The target is a Zn-ribbon domain-containing OB-fold protein from Bacillota.

Target sequence: MEKLDFFAPRISADTKTFWEGCKEHKLEIQRCKKCGKLRWPAAFLCPDCLSSETEMQEMSGEGTLYSYVTFQKAFHPSVQDKVPYTVGVVEMEGGVRIISNIVDCEPEQLACNKKVKMKWMDCEEYTKPVFELVEEA

Starting binder sequence: GNGEIELVGPIKSVEELLEIVLKFKGVKREDIEILEEKKDKIIVKFKDGSITVALSYKKEPYYITANDYEFLEDFAFYILYLLQ

A model of the two together, with the target as the first chain:
């Protein structure tokens, strides 16, 4: 079933705008109008000041790899042919962190603080951002 | 069989990682059986079930293995959100 996705989006009323932006290939992150905090995932209230006044800020898609987990072995049939795969925390401009797949890399190439860039994964029912390593000169 | 995940992030020791595992499960030290405990490795079994978890450290990364896939997947996202 091509629709199986081990990191499928959890779309809700609070996150709908983010995923709609992704369909248009725009990475839009909530910004609190009161205190300026960028946040992900989307939430009704700002975690710092509890304001509900929110705007969207389009992000560049550039970032650095802050932390990550690589799944090396699986015994569950639904993911057996997908290992190894990596999920990472990517820090973008403004200090906001997003959790996403790190793709198109060998596990040995990964390290914290390496530069990554976003690319779009267009799926049948949704589009999601994923990240890949940026080769540095 | 066992599943395995490799973690790279701001974790200082296997002991700290164990405390995160306990917080994730919502249990206390008295609720686990320690099967092995060394400076860089600990294996525990939760008393209320059959899940066994091994935590070990080499020169980056940390290794986490368990006999339950859903535990590992849920824990991986938990620890990434915690460290975010």
């Amino acid at each position: 079933m091509e629709k199986l996705d081990f990191f499928a989006p959890r779309i809700s009323a609070d996150t709908k705008t983010f995923w709609e932006g992704c369909k248009e290939h725009k990475l839009e992150i909530q910004r609190c109008k009161k205190c300026g905090k960028l946040r992900w995932p989307a939430a009704f209230l700002c975690p710092d000041c509890l304001s509900s006044e929110t705007e969207m800020q389009e992000m560049s898609g550039e970032g650095t790899l802050y932390s990550y987990v690589t799944f090396q072995k699986a015994f569950h049939p639904s993911v057996q042919d997908k290992v190894p795969y990596t999920v990472g925390v990517v820090e973008m401009e403004g200090g906001v962190r997003i959790i996403s797949n790190i793709v198109d890399c060998e596990p040995e190439q990964l390290a914290c603080n390496k530069k990554v860039k976003m690319k779009w994964m267009d799926c049948e029912e949704y589009t999601k951002p994923v990240f890949e390593l940026v080769e540095e000169a | 069989g066992n599943g395995e995940i490799e973690l790279v992030g701001p974790i200082k020791s296997v002991e700290e990682l164990l405390e995160i595992v306990l917080k994730f499960k919502g249990v206390k030290r008295e609720d686990i059986e320690i099967l092995e405990e060394k400076k860089d490795k600990i294996i525990v079994k939760f008393k209320d079930g059959s899940i066994t978890v091994a935590l070990s450290y080499k020169k980056e990364p940390y290794y986490i293995t368990a006999n339950d896939y859903e535990f590992l997947e849920d824990f991986a996202f938990y620890i990434l959100y915690l460290l975010q």

All structures and binding outcomes here come from computation, not experiment.

## Trial 1

With isoleucine in place of the binder's Val8 and phenylalanine in place of Tyr81, is predicted affinity enhanced, unchanged or reduced?

Greatly reduced. Val8, in the binder's first strand, pairs backbones with the target's Tyr68 and touches that ring and Cys112. Tyr81, in the binder's second helix, rests against the target's Ile99. The variant cannot be placed reliably, so why these modest replacements cost so much is unclear.

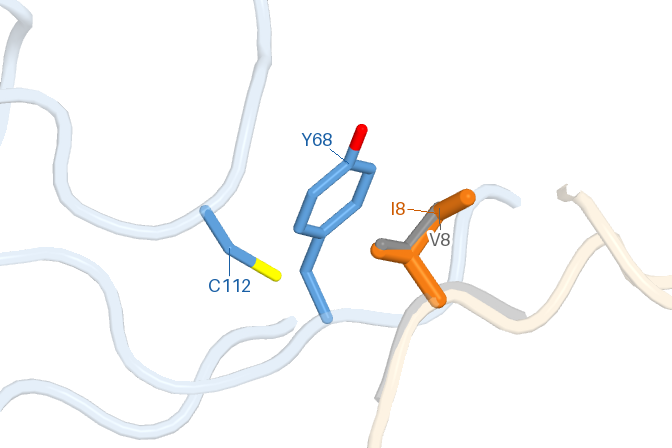
Isoleucine (orange) in place of Val8 (gray), beside the target's Tyr68 and Cys112 (blue). Each close-up shows one of several predicted models, with close polar atoms joined by dashes; the text goes by what most predictions agree on, which may be fewer bonds.

## Trial 2

True or false: phenylalanine in place of Leu7 and lysine in place of Tyr69 are predicted to favor binding.

False; they strongly disfavor it, leaving no dependable model of the complex. The binder's Leu7 lies against the target's Val69, while its helical Tyr69 meets the target's Phe75, His76 and Val79. A rigid ring may crowd the first site, and a charged chain may suit the second poorly.

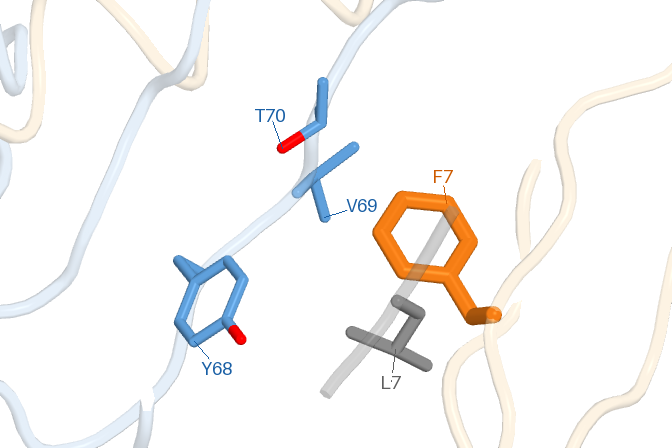
Phenylalanine in place of Leu7, overlaid on the earlier pose near the target's Tyr68, Val69 and Thr70.

## Trial 3

Do alanine in place of Leu7 and asparagine in place of Glu73 make a stronger predicted binder?

No, a much weaker one, with an uncertain binding position. Alanine offers less nonpolar surface for the target's Val69. The binder's Glu73 leans from the second helix onto the target's Phe71, which the shorter asparagine may struggle to reach.

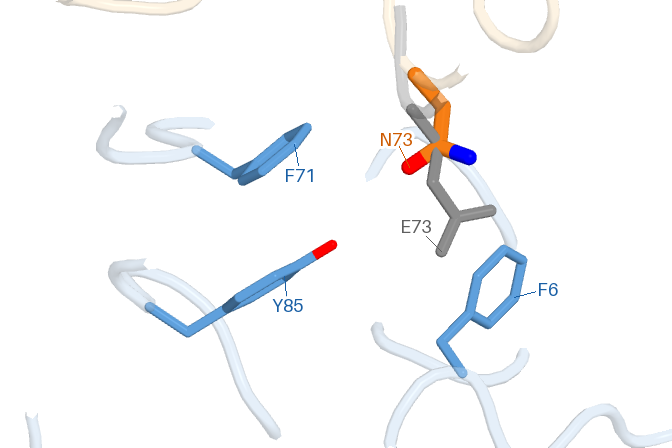
Asparagine in place of Glu73, near the target's Phe6, Phe71 and Tyr85.

## Trial 4

What affinity change is expected with tryptophan in place of Tyr69 and tyrosine in place of Leu72?

A large decrease. The binder's Tyr69 already fits against the target's Phe75 loop, and Leu72, in the same helix, only grazes the target's Phe71. Both replacements add bulk, so crowding is plausible, but no trustworthy pose emerges to confirm it.

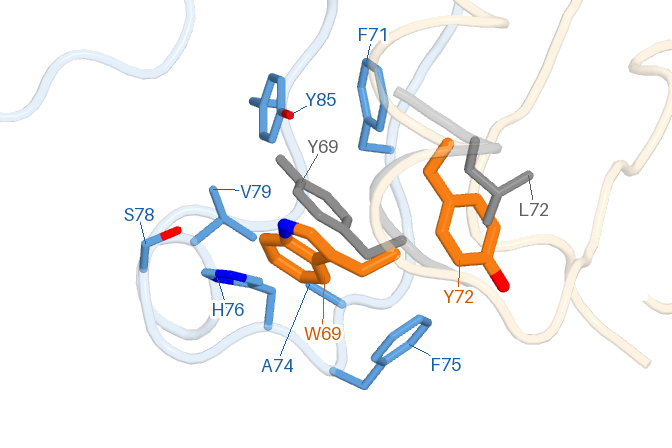
Tryptophan and tyrosine in place of Tyr69 and Leu72, overlaid on the earlier pose by the target's Phe71, Phe75, His76 and Val79.

## Trial 5

Should a variant with serine in place of Asp68 and asparagine in place of Leu83 take priority?

No; predicted binding falls. The binder's loop residue 68 gives up a faint contact with the target's Phe75. Near the helix end, Leu83 only skims the target's Tyr66 and Arg97, whereas asparagine settles against Tyr66, hydrogen-bonds to Ser67 and bonds to Arg97 through its backbone. However, the binder's Leu7 and Tyr69 lose the target's Val69 and Val79, respectively, which may outweigh the gains.

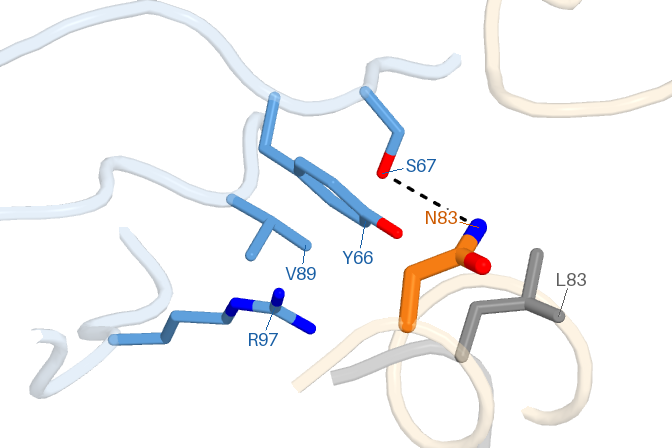
Asparagine in place of Leu83, among the target's Tyr66, Ser67 and Arg97.

## Trial 6

How would you classify the predicted effect of leucine in place of Gly1 and isoleucine in place of Asn67: enhancing, neutral or detrimental?

Detrimental. Both original binder residues sit in loops and brush the target's Phe75. Leucine merely brushes Phe75 and His76, and isoleucine makes no lasting contact. The added nonpolar groups find little to bury against, though these small differences hardly explain the decline.

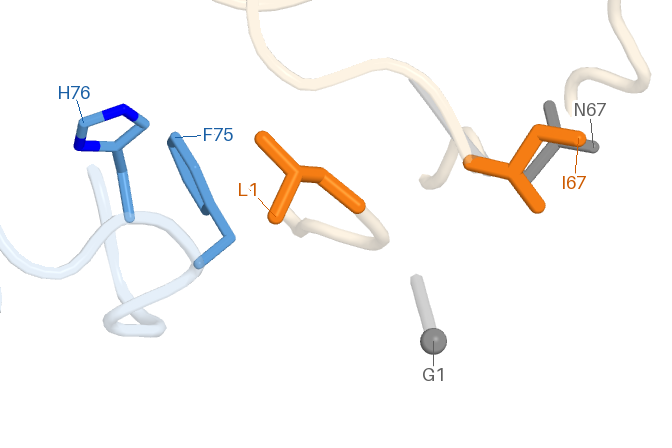
Leucine and isoleucine in place of Gly1 and Asn67, with the old binder overlaid on the new pose near the target's Phe75 and His76.

## Trial 7

True or false: glycine in place of Glu4 and valine in place of Ile5 should improve modelled binding.

False; they weaken it. The binder's Glu4 pairs backbones with the target's Gln72 and Lys73 and also lies against Lys73. Glycine keeps only the Gln72 bond, while valine retains isoleucine's contacts with the target's Val69 and Phe71. The end of the strand may be fraying, since glycine is flexible and favors strands poorly.

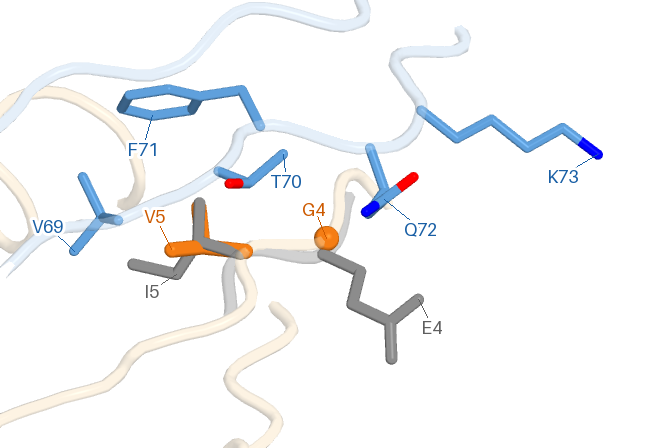
Glycine and valine in place of Glu4 and Ile5, along the target's Val69 to Lys73.

## Trial 8

With tyrosine in place of Leu80 and valine in place of Tyr81, is the binder predicted to be stronger?

No, far weaker, and its placement becomes unreliable. The binder's Leu80 nestles among the target's Tyr68, Val69, Val87 and Val89, a nonpolar patch where a large ring with a hydroxyl may not fit. Valine at 81 has less reach toward the target's Ile99 and is less suited to a helix.

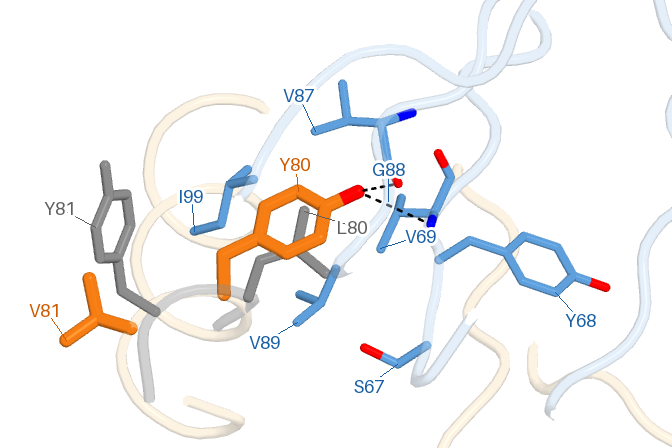
Tyrosine and valine in place of Leu80 and Tyr81, facing the target's Tyr68, Val69, Val87, Val89 and Ile99.

## Trial 9

What is the expected affinity change with glutamate in place of Val8 and valine in place of Leu80?

A decrease. Glutamate keeps the strand pairing and adds hydrogen bonds to the target's Tyr68 and the backbone of Cys112. Valine at 80 still touches the target's Val69 and Val87 and picks up Ile99, but loses Tyr68 and Val89. Underfilling this patch may cost more than the new bonds repay.

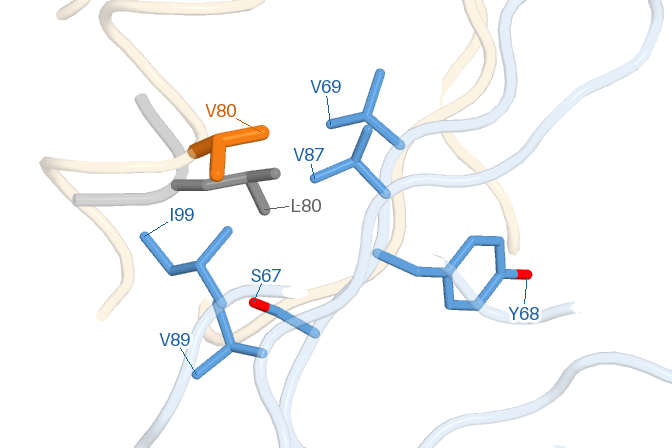
Valine in place of Leu80, near the target's Tyr68, Val69, Val87, Val89 and Ile99.

## Trial 10

Is a variant with leucine in place of Gly9 and phenylalanine in place of Leu80 worth prioritizing?

No; predicted binding falls sharply, and no credible pose remains. The binder's Gly9, in the loop after the first strand, just reaches the target's Ser67 and may have no room for a side chain. Phenylalanine keeps position 80 nonpolar but may be too broad for the space leucine fills.

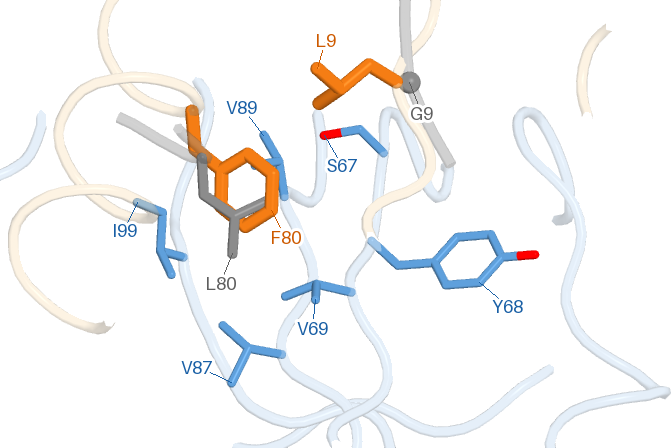
Phenylalanine and leucine in place of Leu80 and Gly9, near the target's Ser67, Tyr68, Val69 and Val87.

## Trial 11

Are arginine in place of Glu6 and glutamine in place of Leu83 enhancing, neutral or detrimental for predicted affinity?

Enhancing. Arginine keeps the backbone pairing with the target's Thr70 and the contact with Gln72, though it loses glutamate's hydrogen bond to Gln72. Glutamine improves on leucine's glancing contacts, lying against the target's Tyr66, hydrogen-bonding to Ser67 and bonding to Arg97 through its backbone. The binder's Phe77 also gains the target's Ile99, and its Gln84 gains packing against Trp40.

An amide plausibly suits this polar edge. Yet asparagine makes similar bonds in trial 5, where predicted binding falls, so side-chain length or the accompanying replacement may matter. Both replacements enter the working design.

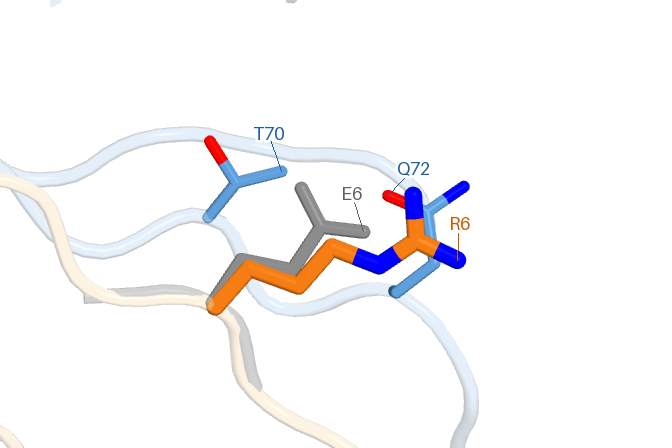
Arginine in place of Glu6, beside the target's Thr70 and Gln72.

## Trial 12

True or false: relative to the working design, proline in place of Gly3 and tyrosine in place of Phe77 are predicted to favor binding.

True. The binder's Gly3 only flanks the target's Lys73 and Phe75, whereas proline rests on Ala74 and may stiffen the loop leading into the strand. Tyrosine, in the helix, keeps the target's Val87 but loses Ile99. The backbone of the binder's Val8 also gains a hydrogen bond to the target's Ser67. Neither replacement can be credited alone, and both join the working design.

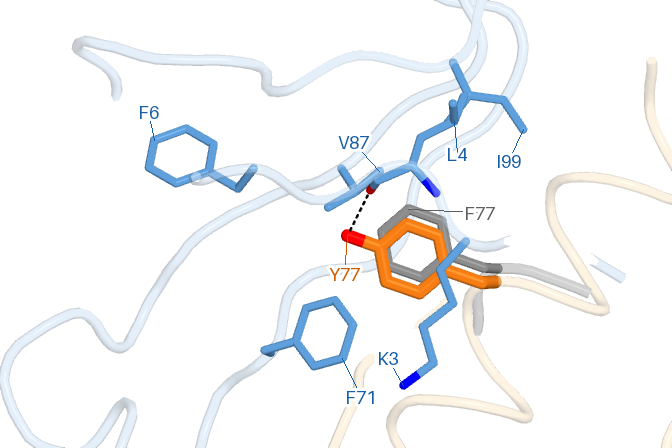
Tyrosine in place of Phe77, near the target's Phe6, Phe71, Val87 and Ile99.

## Trial 13

Do proline in place of Lys59 and serine in place of Ala66 yield a stronger binder in the prediction?

No, a weaker one. Neither binder position, one in a loop and one in the fifth strand, keeps contact with the target before or after. Still, the binder's Glu4 and Val8 lose their backbone bonds to the target's Lys73 and Ser67, respectively. An indirect effect through the binder's fold is possible.

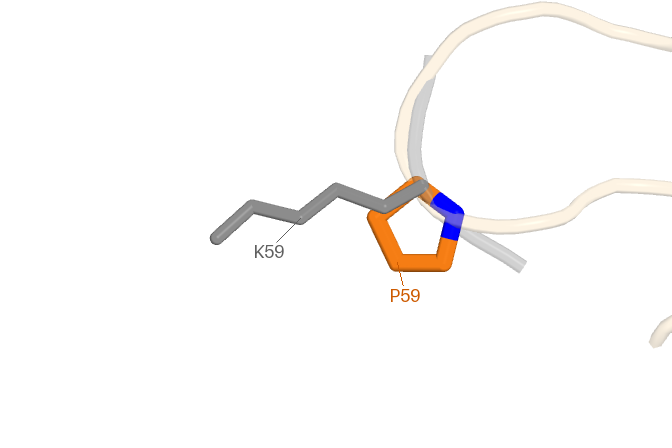
Proline in place of Lys59, with no target residue close enough to draw.

## Trial 14

How is affinity expected to change with proline in place of Glu4 and phenylalanine in place of Leu7?

It drops steeply. Proline has no backbone NH to donate, and position 4 loses its pairing with the target's Gln72 and Lys73. Phenylalanine still touches the target's Val69, but the binder's helix loses contacts with the target's His76 and Ile99. Disturbing the strand may unsettle the wider interface.

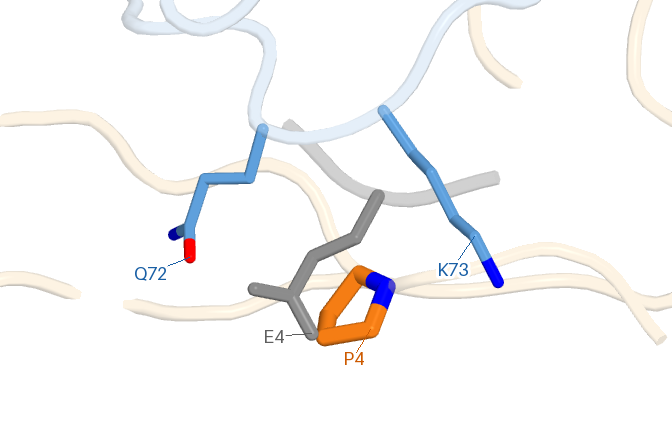
Proline in place of Glu4, next to the target's Gln72 and Lys73.

## Trial 15

Would you prioritize asparagine in place of Ala76 together with lysine in place of Tyr78?

Better not; predicted binding is far lower, with no well-defined complex. The binder's Ala76 sits against the target's Phe71, where a larger, polar group may be hard to accommodate. Tyr78, in the same helix, has no consistent target contact, so any effect of lysine may be indirect.

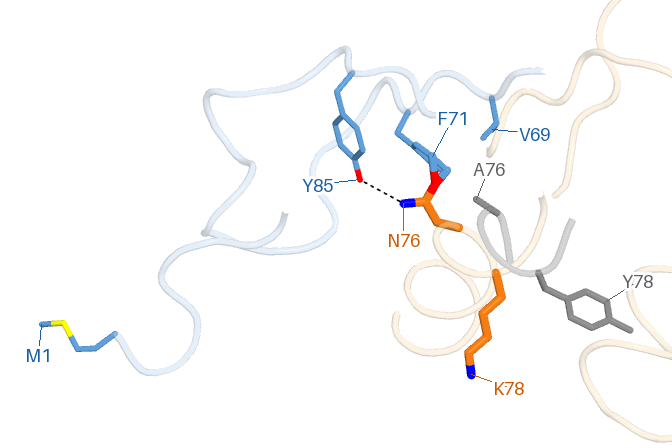
Asparagine and lysine in place of Ala76 and Tyr78, near the target's Val69, Phe71 and Tyr85.

## Trial 16

Classify the predicted effect of isoleucine in place of Glu73 and valine in place of Tyr77: enhancing, neutral or detrimental?

Highly detrimental. These helix positions leave the target's Phe71 and Val87 and instead touch its Leu4 and Phe6. The binder's Glu4 also loses its backbone bonds to the target's Gln72 and Lys73. Both new side chains branch close to the backbone, which helices disfavor, and the altered contacts suggest that the binder shifts.

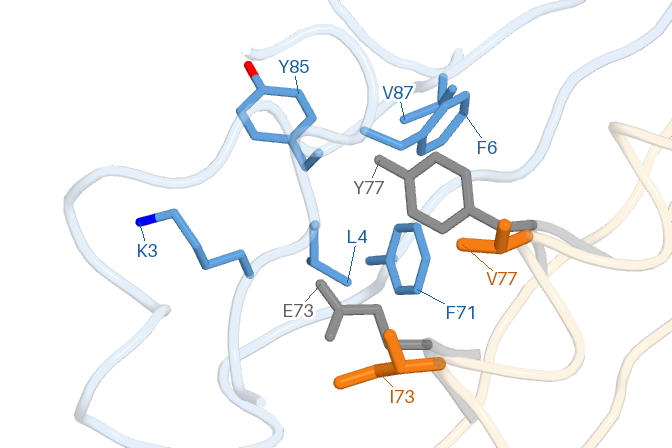
Isoleucine and valine in place of Glu73 and Tyr77, near the target's Leu4, Phe6, Phe71 and Val87.

## Trial 17

True or false: isoleucine in place of Pro3 and isoleucine in place of Leu7 would strengthen predicted binding.

False; they weaken it greatly. Position 3 loses the target's Ala74, and position 7 now only grazes the target's Tyr68 and Val69. The binder's Glu4 also lets go of the target's Lys73. Isoleucine matches leucine in size, so shape may matter at 7, though the loss of proline could contribute too.

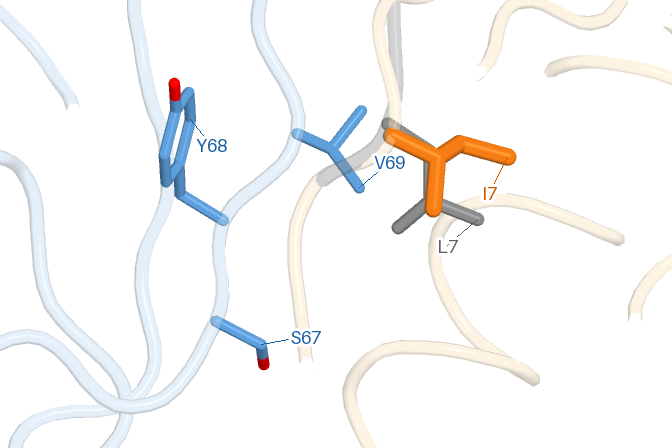
Isoleucine in place of Leu7, beside the target's Ser67, Tyr68 and Val69.

## Trial 18

Is the variant with alanine in place of Glu4 and valine in place of Ile5 computed to bind more strongly?

No, much more weakly. Valine keeps the target's Val69 and Phe71 and adds Phe75, but alanine loses the backbone bonds to Gln72 and Lys73. Farther along the strand, the binder's Leu7 and Val8 lose their links to the target's Val69 and Ser67. Every variant replacing Glu4 loses the Lys73 pairing, suggesting that its long, acidic side chain helps hold the strand beside that lysine.

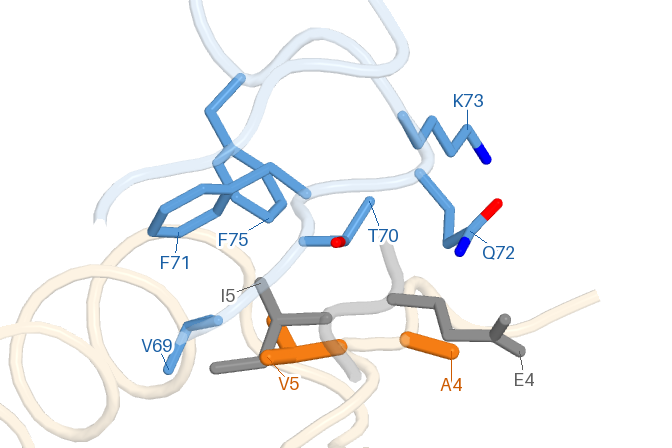
Valine and alanine in place of Ile5 and Glu4, along the target's Val69 to Lys73 and Phe75.

## What this target wants

The best design is the working design from trial 12, carrying Pro3, Arg6, Tyr77 and Gln83. It is predicted to bind far better than the starting design, with a confidently modelled interface.

Final sequence: GNPEIRLVGPIKSVEELLEIVLKFKGVKREDIEILEEKKDKIIVKFKDGSITVALSYKKEPYYITANDYEFLEDFAYYILYLQQ

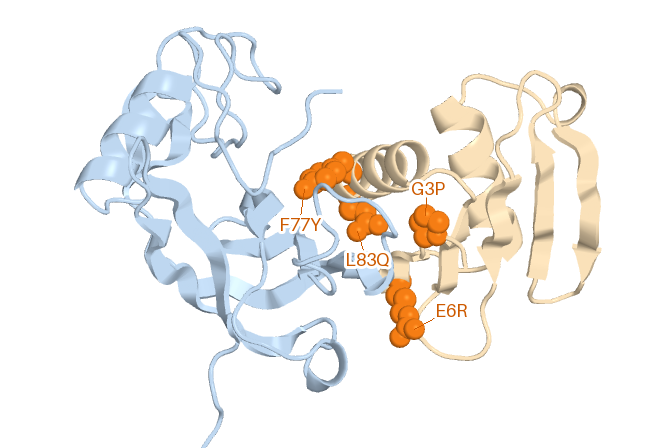
The final complex, with the target pale blue, the binder pale orange and the side chains that differ from the start as orange spheres.

The predictions favor a binder strand that pairs with the target's edge from Tyr68 to Lys73, through the backbones of binder residues 4, 6 and 8. They favor long side chains at 4 and 6 (glutamate and arginine), and nonpolar Ile5, Leu7 and Val8 against the target's Phe71, Val69 and Tyr68. Proline fits just before this strand, at 3.

On the binder's helix, they favor leucine at 80 in the target's nonpolar patch of Tyr68, Val69, Val87, Val89 and Ile99, with small Ala76 and the long chain of Glu73 against the target's Phe71. Tyrosines at 69, 77 and 81 cover the target's His76 loop, Val87 and Ile99. At the polar edge, the binder's Gln83 and Gln84 hydrogen-bond with the target's Ser67, Arg97 and Trp40.

The predictions argue against shortening Glu4, putting proline within the pairing strand, changing the size or shape of Leu7 or Leu80, and adding polar bulk at 76. Because replacements come in pairs throughout, these preferences for single positions remain inferences.